Shaping a nanobody for a loop-rich surface of a bacterial methylase

A protein surface that mixes nonpolar groups with charges poses a chemical problem: a binder must cover the former while compensating the latter for any water it displaces. The site considered here, on a bacterial S-methylmethionine-dependent homocysteine/selenocysteine methylase, was such a surface, built mostly from loops. The binder was a nanobody of 115 residues. All structures were computed, so every effect on binding is a prediction and not a measurement.

Target sequence: MPALMYAGIVGPRGDAYETNHTITAEEAEEYHGEQLATLARAQVDLVEAMTFNSVPEVIGLSRAAARAGLPLSVSFTLDNSMSRLVSGPTLKDAIETVDGQTGDDRPAFYGINCSHPLEFMPAIEPGAWFERVRCLRPNAAMMDKISLCTLGHLEMGDPAGLGELMGGLARQYPHIDMWGGCCGTWETHLDEIARNVRQASAVDA

Starting nanobody: EVQLVESGGGLVQTGDSLRLSCAASGSISNVISLAWFRQAPGKQRELVARVLDSGRKVYADFAKVRFTISRDTAKQTVYLQMSSLRPEDTAVYYCAVLTISGRYWGQGTQVTVSS

The two are predicted to dock like this:
Amino acid sequence: MPALMYAGIVGPRGDAYETNHTITAEEAEEYHGEQLATLARAQVDLVEAMTFNSVPEVIGLSRAAARAGLPLSVSFTLDNSMSRLVSGPTLKDAIETVDGQTGDDRPAFYGINCSHPLEFMPAIEPGAWFERVRCLRPNAAMMDKISLCTLGHLEMGDPAGLGELMGGLARQYPHIDMWGGCCGTWETHLDEIARNVRQASAVDA
Amino acid sequence: EVQLVESGGGLVQTGDSLRLSCAASGSISNVISLAWFRQAPGKQRELVARVLDSGRKVYADFAKVRFTISRDTAKQTVYLQMSSLRPEDTAVYYCAVLTISGRYWGQGTQVTVSS
Repeated sequence: MPALMYAGIVGPRGDAYETNHTITAEEAEEYHGEQLATLARAQVDLVEAMTFNSVPEVIGLSRAAARAGLPLSVSFTLDNSMSRLVSGPTLKDAIETVDGQTGDDRPAFYGINCSHPLEFMPAIEPGAWFERVRCLRPNAAMMDKISLCTLGHLEMGDPAGLGELMGGLARQYPHIDMWGGCCGTWETHLDEIARNVRQASAVDA
Repeated sequence: EVQLVESGGGLVQTGDSLRLSCAASGSISNVISLAWFRQAPGKQRELVARVLDSGRKVYADFAKVRFTISRDTAKQTVYLQMSSLRPEDTAVYYCAVLTISGRYWGQGTQVTVSS
């Protein structure tokens, strides 16, 4: 068997870019539980929760995944101006709260998706919490250059520039080992990211 | 480069026990889960047991009572204790490690249970 991994993708309840003020951890555990049970029956290897922004929802999701016996990753999306979850917490506070409240049910690792590196880099601080962040899937362009609701297309940005930023992150944070793209990225962006990350991850033999 | 090496298989009789081992050569980081799968001739590979990074263990229905998965993190080794073996347990048993970078498979060890 080749080194193939099957992932099930899940998203938040409701709109990923709006705070769900009413969802509790208990409601999230119930809401996500049916889909996770289905993914477990399908024998997926990993659940990738993408574009989350609510700490209570991630706590409930983490509990549901643990009950289903499924490894879980959780990627947060960040506000483009404050480098925080739109629900308020910093990325650090969100991760520490989820890990602290879920214990043995905690996600296997975290990521950041649907933000540009220039938008999410201010959220990064050294520390044990950041070693839990293993996956970066950036947008092609900063959100202030993207009209999300009114244009019907996505800004493609500067693929070489994106690749250079991601290569810089790979050099600075060698613990990060899952790299990809999100909104507005295509083959050219992914090629640039892969090239720059491979160069940054090279080590003397 | 990570290599997984299974051992402990063999020919046994119905009712016997076996302990399978899977040792990693090289450094394994970022483990999400460790698992045993099996594949009988002409059948699809199926999960036997999984241990998550958290320590939570998951078993296939056929394995819940008779098999136990465990790991020794210091030795980078995962075990499958199989008890009360039956002819239908005859298969190649594969060790699998899921990491953030992907899944690694061992080459497998044959278990044959005679009646």

Numbering runs sequentially along each chain, not by an antibody scheme. In the starting model, all three binding loops met the target. In CDR1, N30 hydrogen-bonded to target R134 and D177, and I32 lay against target P71, A108 and F109. CDR2 reached target A66, G69, P71, D104 and D105. In CDR3, L98 touched target M5 and D45, I100 sat among target F109, R134, D177 and M178, and R103 paired with target D45. Each step made one mutation in the running best, initially this design.

After I32P, in CDR1, the predicted affinity for the target was far lower. Isoleucine had rested on the nonpolar patch formed by target P71, A108 and F109, whereas the proline variant could not be placed reliably. Proline has less reach and restricts the backbone, so lost packing or a distorted loop may have been responsible. I32 was retained.

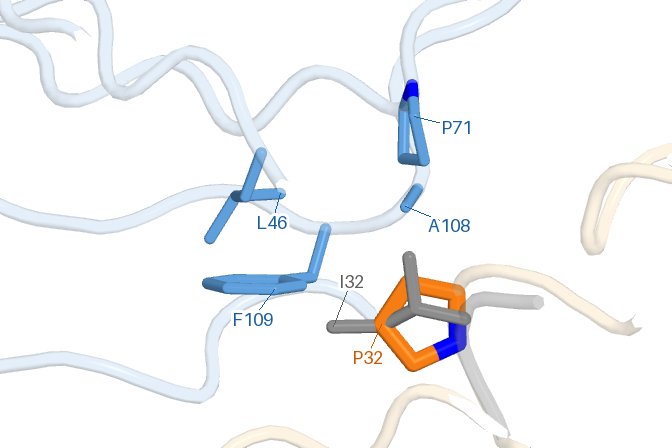
I32P beside target L46, P71, A108 and F109, with the old side chain gray, the new one orange and target residues blue. These views use one predicted model apiece and draw its polar contacts as dashes; the text counts only contacts that most of the models share.

Carrying R56S, in CDR2, the binder was expected to attach with about equal firmness. Arginine had touched target A66, hydrogen-bonded to its backbone and formed a salt bridge with target D105. Serine instead bonded to the backbone of target D104. That bond may have compensated, or the salt bridge may have been worth little, as is common where water competes. The running best kept R56.

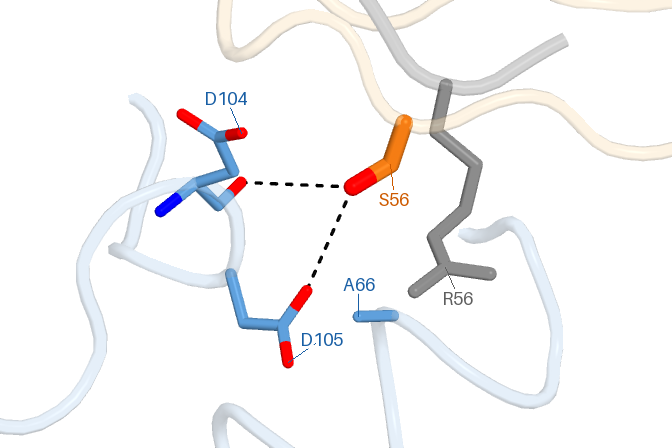
R56S with target A66, D104 and D105.

S54N, also in CDR2, rendered the binder neither more nor less potent in predicted binding. Asparagine did what serine had done, lying against target D104 and hydrogen-bonding to its backbone. A hydrogen bond also appeared between binder L47 and target Q43, without evident benefit. The mutation was not carried forward.

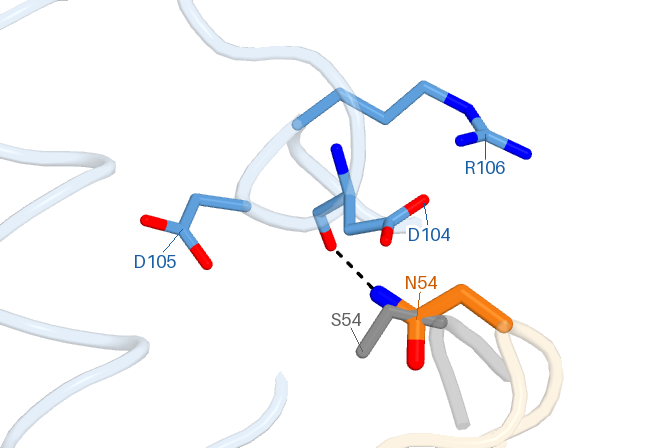
S54N near target D104, D105 and R106.

With R103D, in CDR3, predicted binding weakened. Arginine had lain against target D45 and formed a salt bridge with it. The aspartate variant gave no dependable bound arrangement, so its contacts were unknown, but replacing an attractive charge pair with two neighboring carboxylates was a likely cause. The starting design remained the running best.

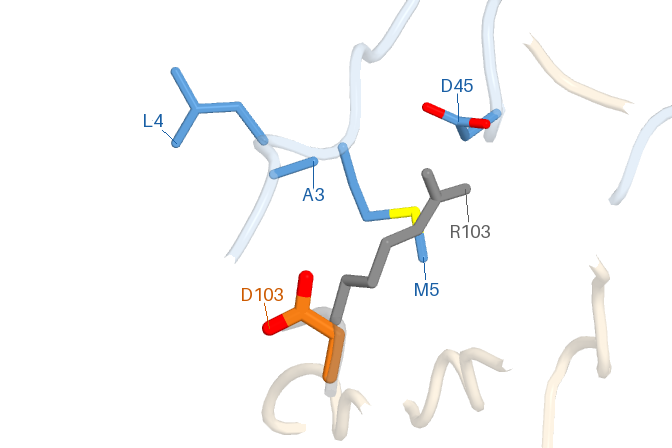
R103D with target A3, L4, M5 and D45.

The effect of R103K on modeled binding was favorable. Lysine preserved both the packing and the salt bridge with target D45, and its main chain gained a hydrogen bond to that of target A3. Binder I100 meanwhile lost contact with target D177. The slimmer cation perhaps let CDR3 settle against the target's N-terminal segment while still satisfying the acid. This variant became the running best.

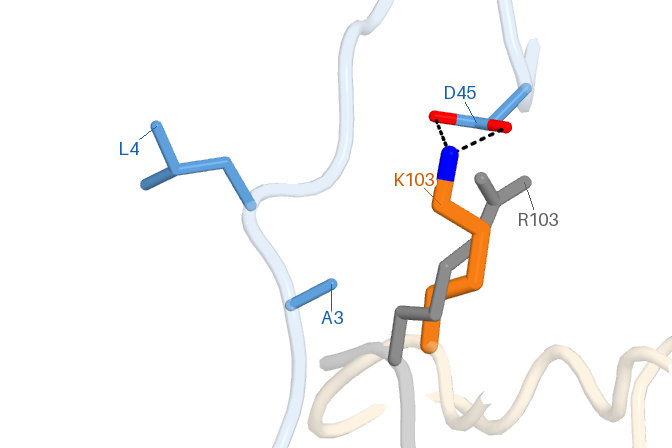
R103K beside target A3, L4 and D45.

The L52E variant, altered in CDR2, roughly kept its predicted affinity. Glutamate rested on target P71 as leucine had, presumably through the methylene groups that precede its charge. Binder R56 lost its salt bridge with target D105, and binder L98 lost a contact that it made with target P71 in the running best. As with R56S, that bridge appeared dispensable. L52 stayed.

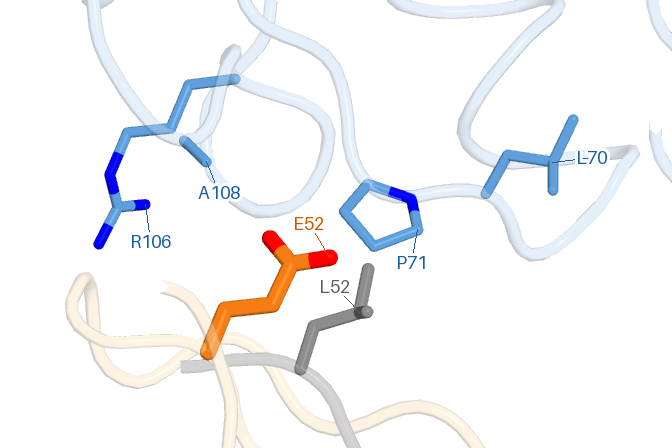
L52E among target L70, P71, R106 and A108.

After I100H, in CDR3, the computed affinity was about the same. Histidine kept isoleucine's contacts with target F109, R134 and M178, and added packing and a hydrogen bond with target D177. However, binder I32 drew away from target A108, and binder L98 from target P71. The polar gain and the nonpolar losses may have canceled, and the mutation was set aside.

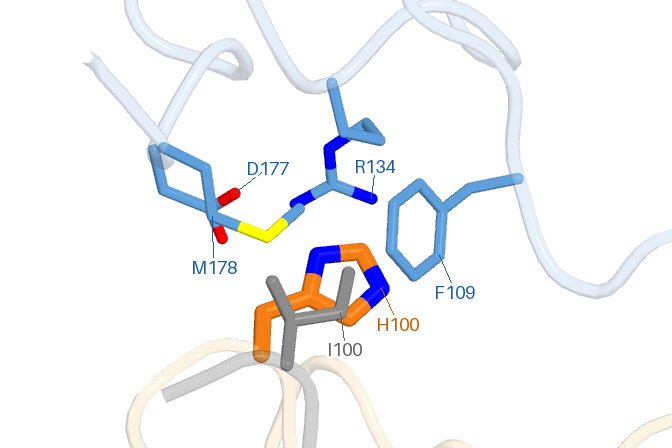
I100H with target F109, R134, D177 and M178.

Carrying I100S, the binder was predicted to hold the target about as firmly as before. Serine retained only target M178 among isoleucine's packing partners, but hydrogen-bonded to target D177. Binder N30 now lay against target R134 and D177, and its hydrogen bond to R134 shifted to involve the backbone, while binder I32 and L98 lost the same contacts as with histidine. Polar bonding and an adjusting neighbor apparently made up for the missing bulk. The running best was unchanged.

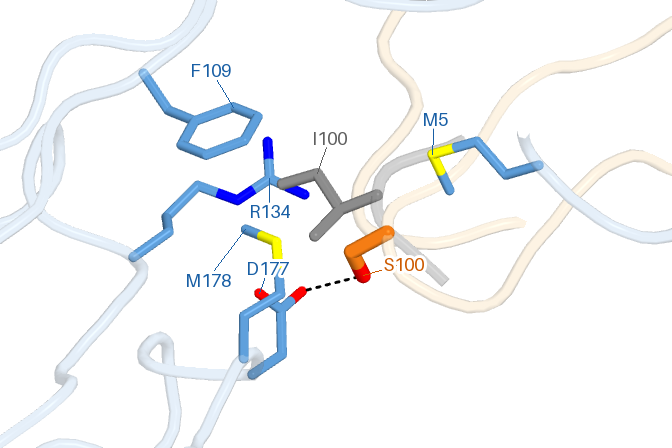
I100S among target M5, F109, R134, D177 and M178.

S54H left the binder's predicted potency of binding essentially unaltered. Histidine transferred this CDR2 position's packing and hydrogen bond from target D104 to target R106, again bonding to the backbone. Binder I100 regained target D177, while binder I32 and L98 lost target A108 and P71, respectively. Serine, asparagine and histidine had each found a backbone partner in this target loop, which may explain their equivalence. S54 was kept.

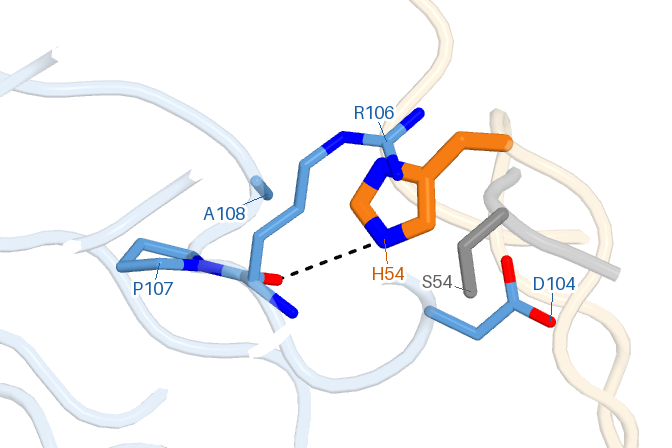
S54H near target D104, R106, P107 and A108.

With Y104W, in CDR3, modeled binding held steady. Tyrosine had rested on target P2, and the larger indole covered target M1 as well. Binder W105 gained a main-chain hydrogen bond with that methionine, and binder I100 touched target D177. Chain ends are often mobile, so the cost of holding this one still may have offset the added contacts. Tryptophan was not adopted.

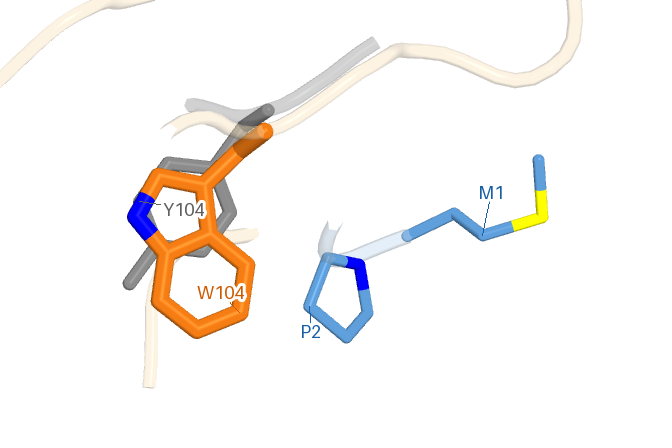
Y104W beside target M1 and P2.

The effect of S33H, in CDR1, on predicted binding was detrimental. Serine had only grazed target P71, and histidine made similarly marginal contact with target D45 and P71. Although binder I100 gained target D177, packing was lost between binder S54 and target D104, and between binder L98 and target P71. The ring possibly displaced its neighbors while contributing little itself. The running best retained S33.

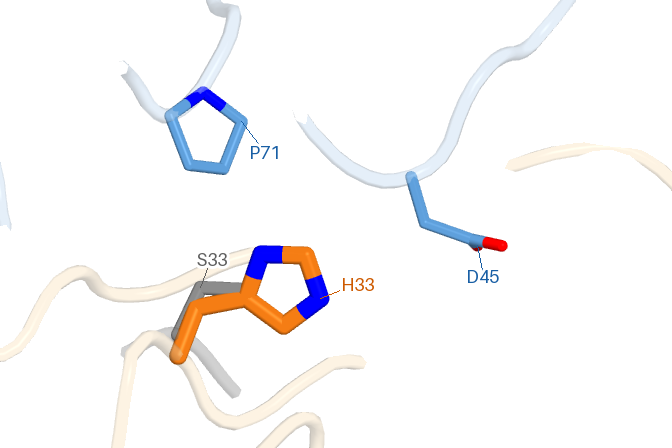
S33H with target D45 and P71.

The R50N variant, altered in CDR2, lost affinity in the prediction. In the running best, arginine hydrogen-bonded to the backbone of target G69, and asparagine did so too. The only other difference was an added contact between binder I100 and target D177. The contacts therefore did not explain the loss, and R50 was kept.

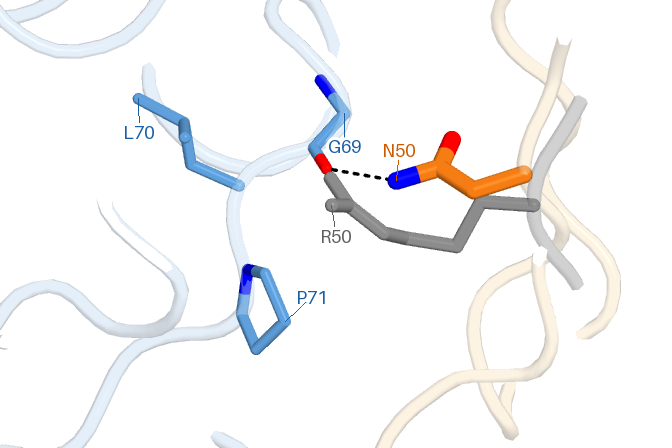
R50N near target G69, L70 and P71.

After I100R, the predicted affinity was higher. Arginine maintained isoleucine's packing against target F109, R134 and M178 and reached target D177 to form a salt bridge. The gain came despite the nearby positive charge of target R134, the loss of binder N30's hydrogen bonds to target R134 and D177, and the separation of binder I32 from target A108. Since hydrogen bonds from histidine or serine had brought no net benefit, a full charge on a long stalk seemed the useful feature. R100 joined K103 in the running best.

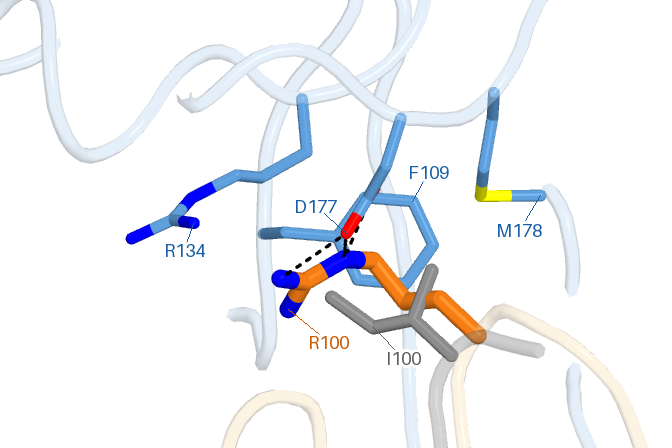
I100R among target F109, R134, D177 and M178.

Carrying G102Y, in CDR3, the binder was expected to attach less firmly. Glycine had just brushed target P2, and tyrosine scarcely reached target M5. Binder N30, I32 and L98 gained contacts with target D177, A108 and P71, respectively, but I32 lost its packing against target P71, as did binder R100 against target D177. Glycine permits backbone shapes that other residues resist, so its replacement may have repositioned the loop. G102 remained.

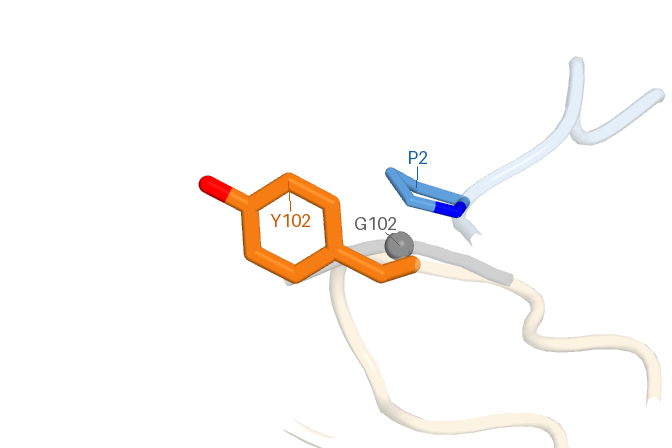
G102Y with target P2.

L52M rendered the binder more potent at binding the target in the model. Leucine had touched target P71, whereas methionine spanned both L70 and P71. Binder R56 also settled against target D104 and D105, and binder L98 returned to target P71. A flexible, unbranched, nonpolar chain probably followed this loop more closely than branched leucine or charged glutamate could. M52 was carried forward.

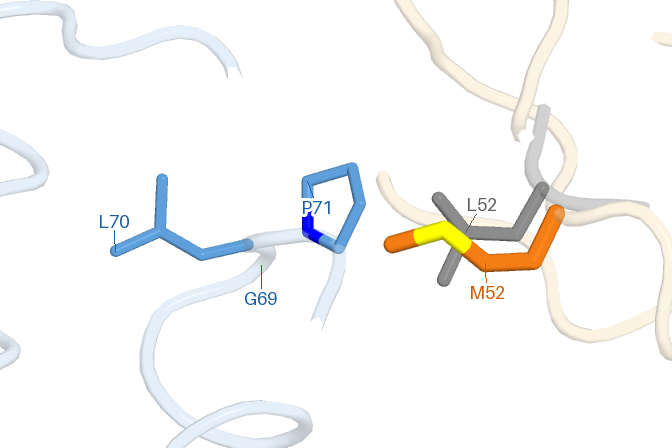
L52M beside target G69, L70 and P71.

With R100L, computed binding weakened. Leucine still lay against target F109, R134 and D177, but gave up the salt bridge and the contact with target M178. Neither removing the like charge near target R134 nor restoring binder N30's hydrogen bond to that residue made up the difference. This supported the inference that charge and reach served better here than nonpolar bulk alone. R100 was retained.

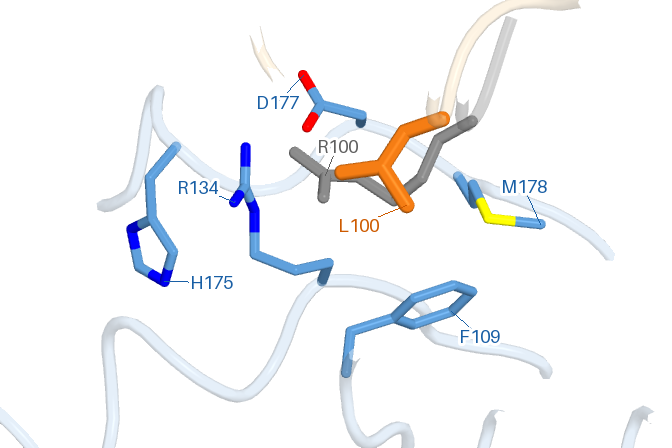
R100L among target F109, R134, H175, D177 and M178.

The effect of K103S on binding was predicted to be detrimental. Serine preserved the main-chain hydrogen bond with target A3 and added one to the backbone of target L4, but lost the packing and salt bridge with target D45. Together with R103D, this suggested that the acid needed a positive partner, for which a neutral hydrogen bond nearby was no substitute. K103 stayed.

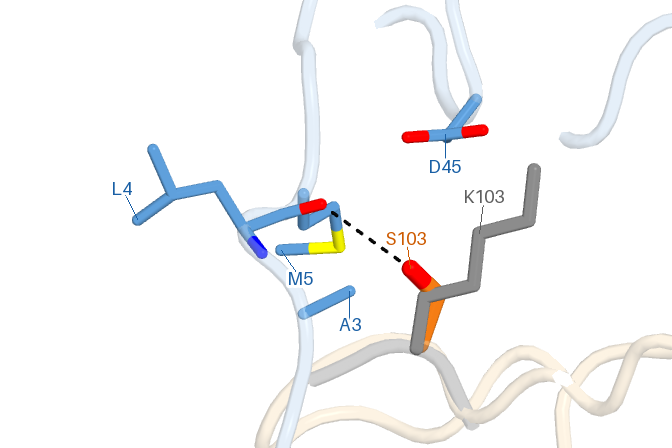
K103S with target A3, L4, M5 and D45.

The Y104F variant kept about the same predicted affinity. Phenylalanine rested on target P2 just as tyrosine had, implying that the hydroxyl contributed little. All three aromatic residues tried here offered the proline a flat face, a common pairing in proteins. The running best kept Y104.

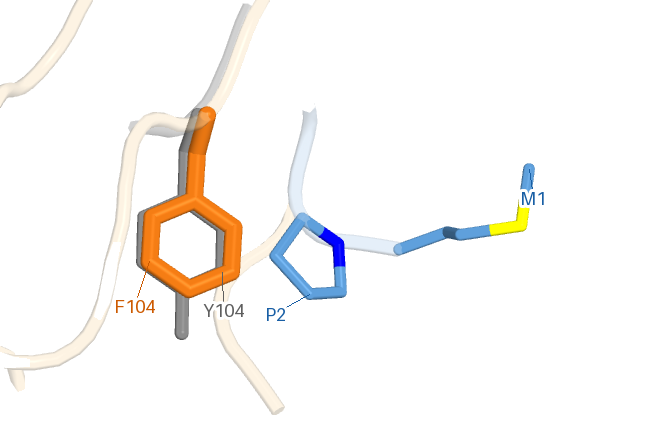
Y104F beside target M1 and P2.

The best design overall was L52M+I100R+R103K. It was predicted to bind far better than the starting nanobody, and its interface was modeled with confidence.

Final nanobody: EVQLVESGGGLVQTGDSLRLSCAASGSISNVISLAWFRQAPGKQRELVARVMDSGRKVYADFAKVRFTISRDTAKQTVYLQMSSLRPEDTAVYYCAVLTRSGKYWGQGTQVTVSS

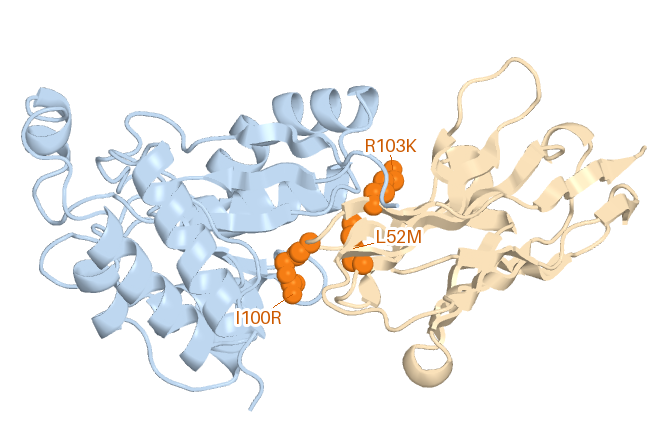
The final complex, with the target pale blue, the binder pale orange and the side chains of L52M+I100R+R103K as orange spheres.

The predictions favored a binder that combined nonpolar packing with well-placed positive charges. Binder position 103 called for a cation facing target D45, with lysine preferred to arginine. Position 100 did best with arginine, which could lie along target F109 and M178 while pairing with D177. Around target P71, the favored binder residues were isoleucine at 32 and methionine at 52, supported by L98, which was never varied. Arginine was preferred to asparagine at binder position 50, for reasons that remained unclear.

Other binder positions were more permissive: 54 accepted several polar residues, 56 tolerated serine, and 104 accepted each aromatic ring tried against target P2. The predictions argued against proline at 32, the bulkier replacements tried at 33 and 102, and removal of the positive charge at 100 or 103. Extra contacts alone often brought no predicted gain, and the favored side chains were those whose charge and shape suited the target groups they faced.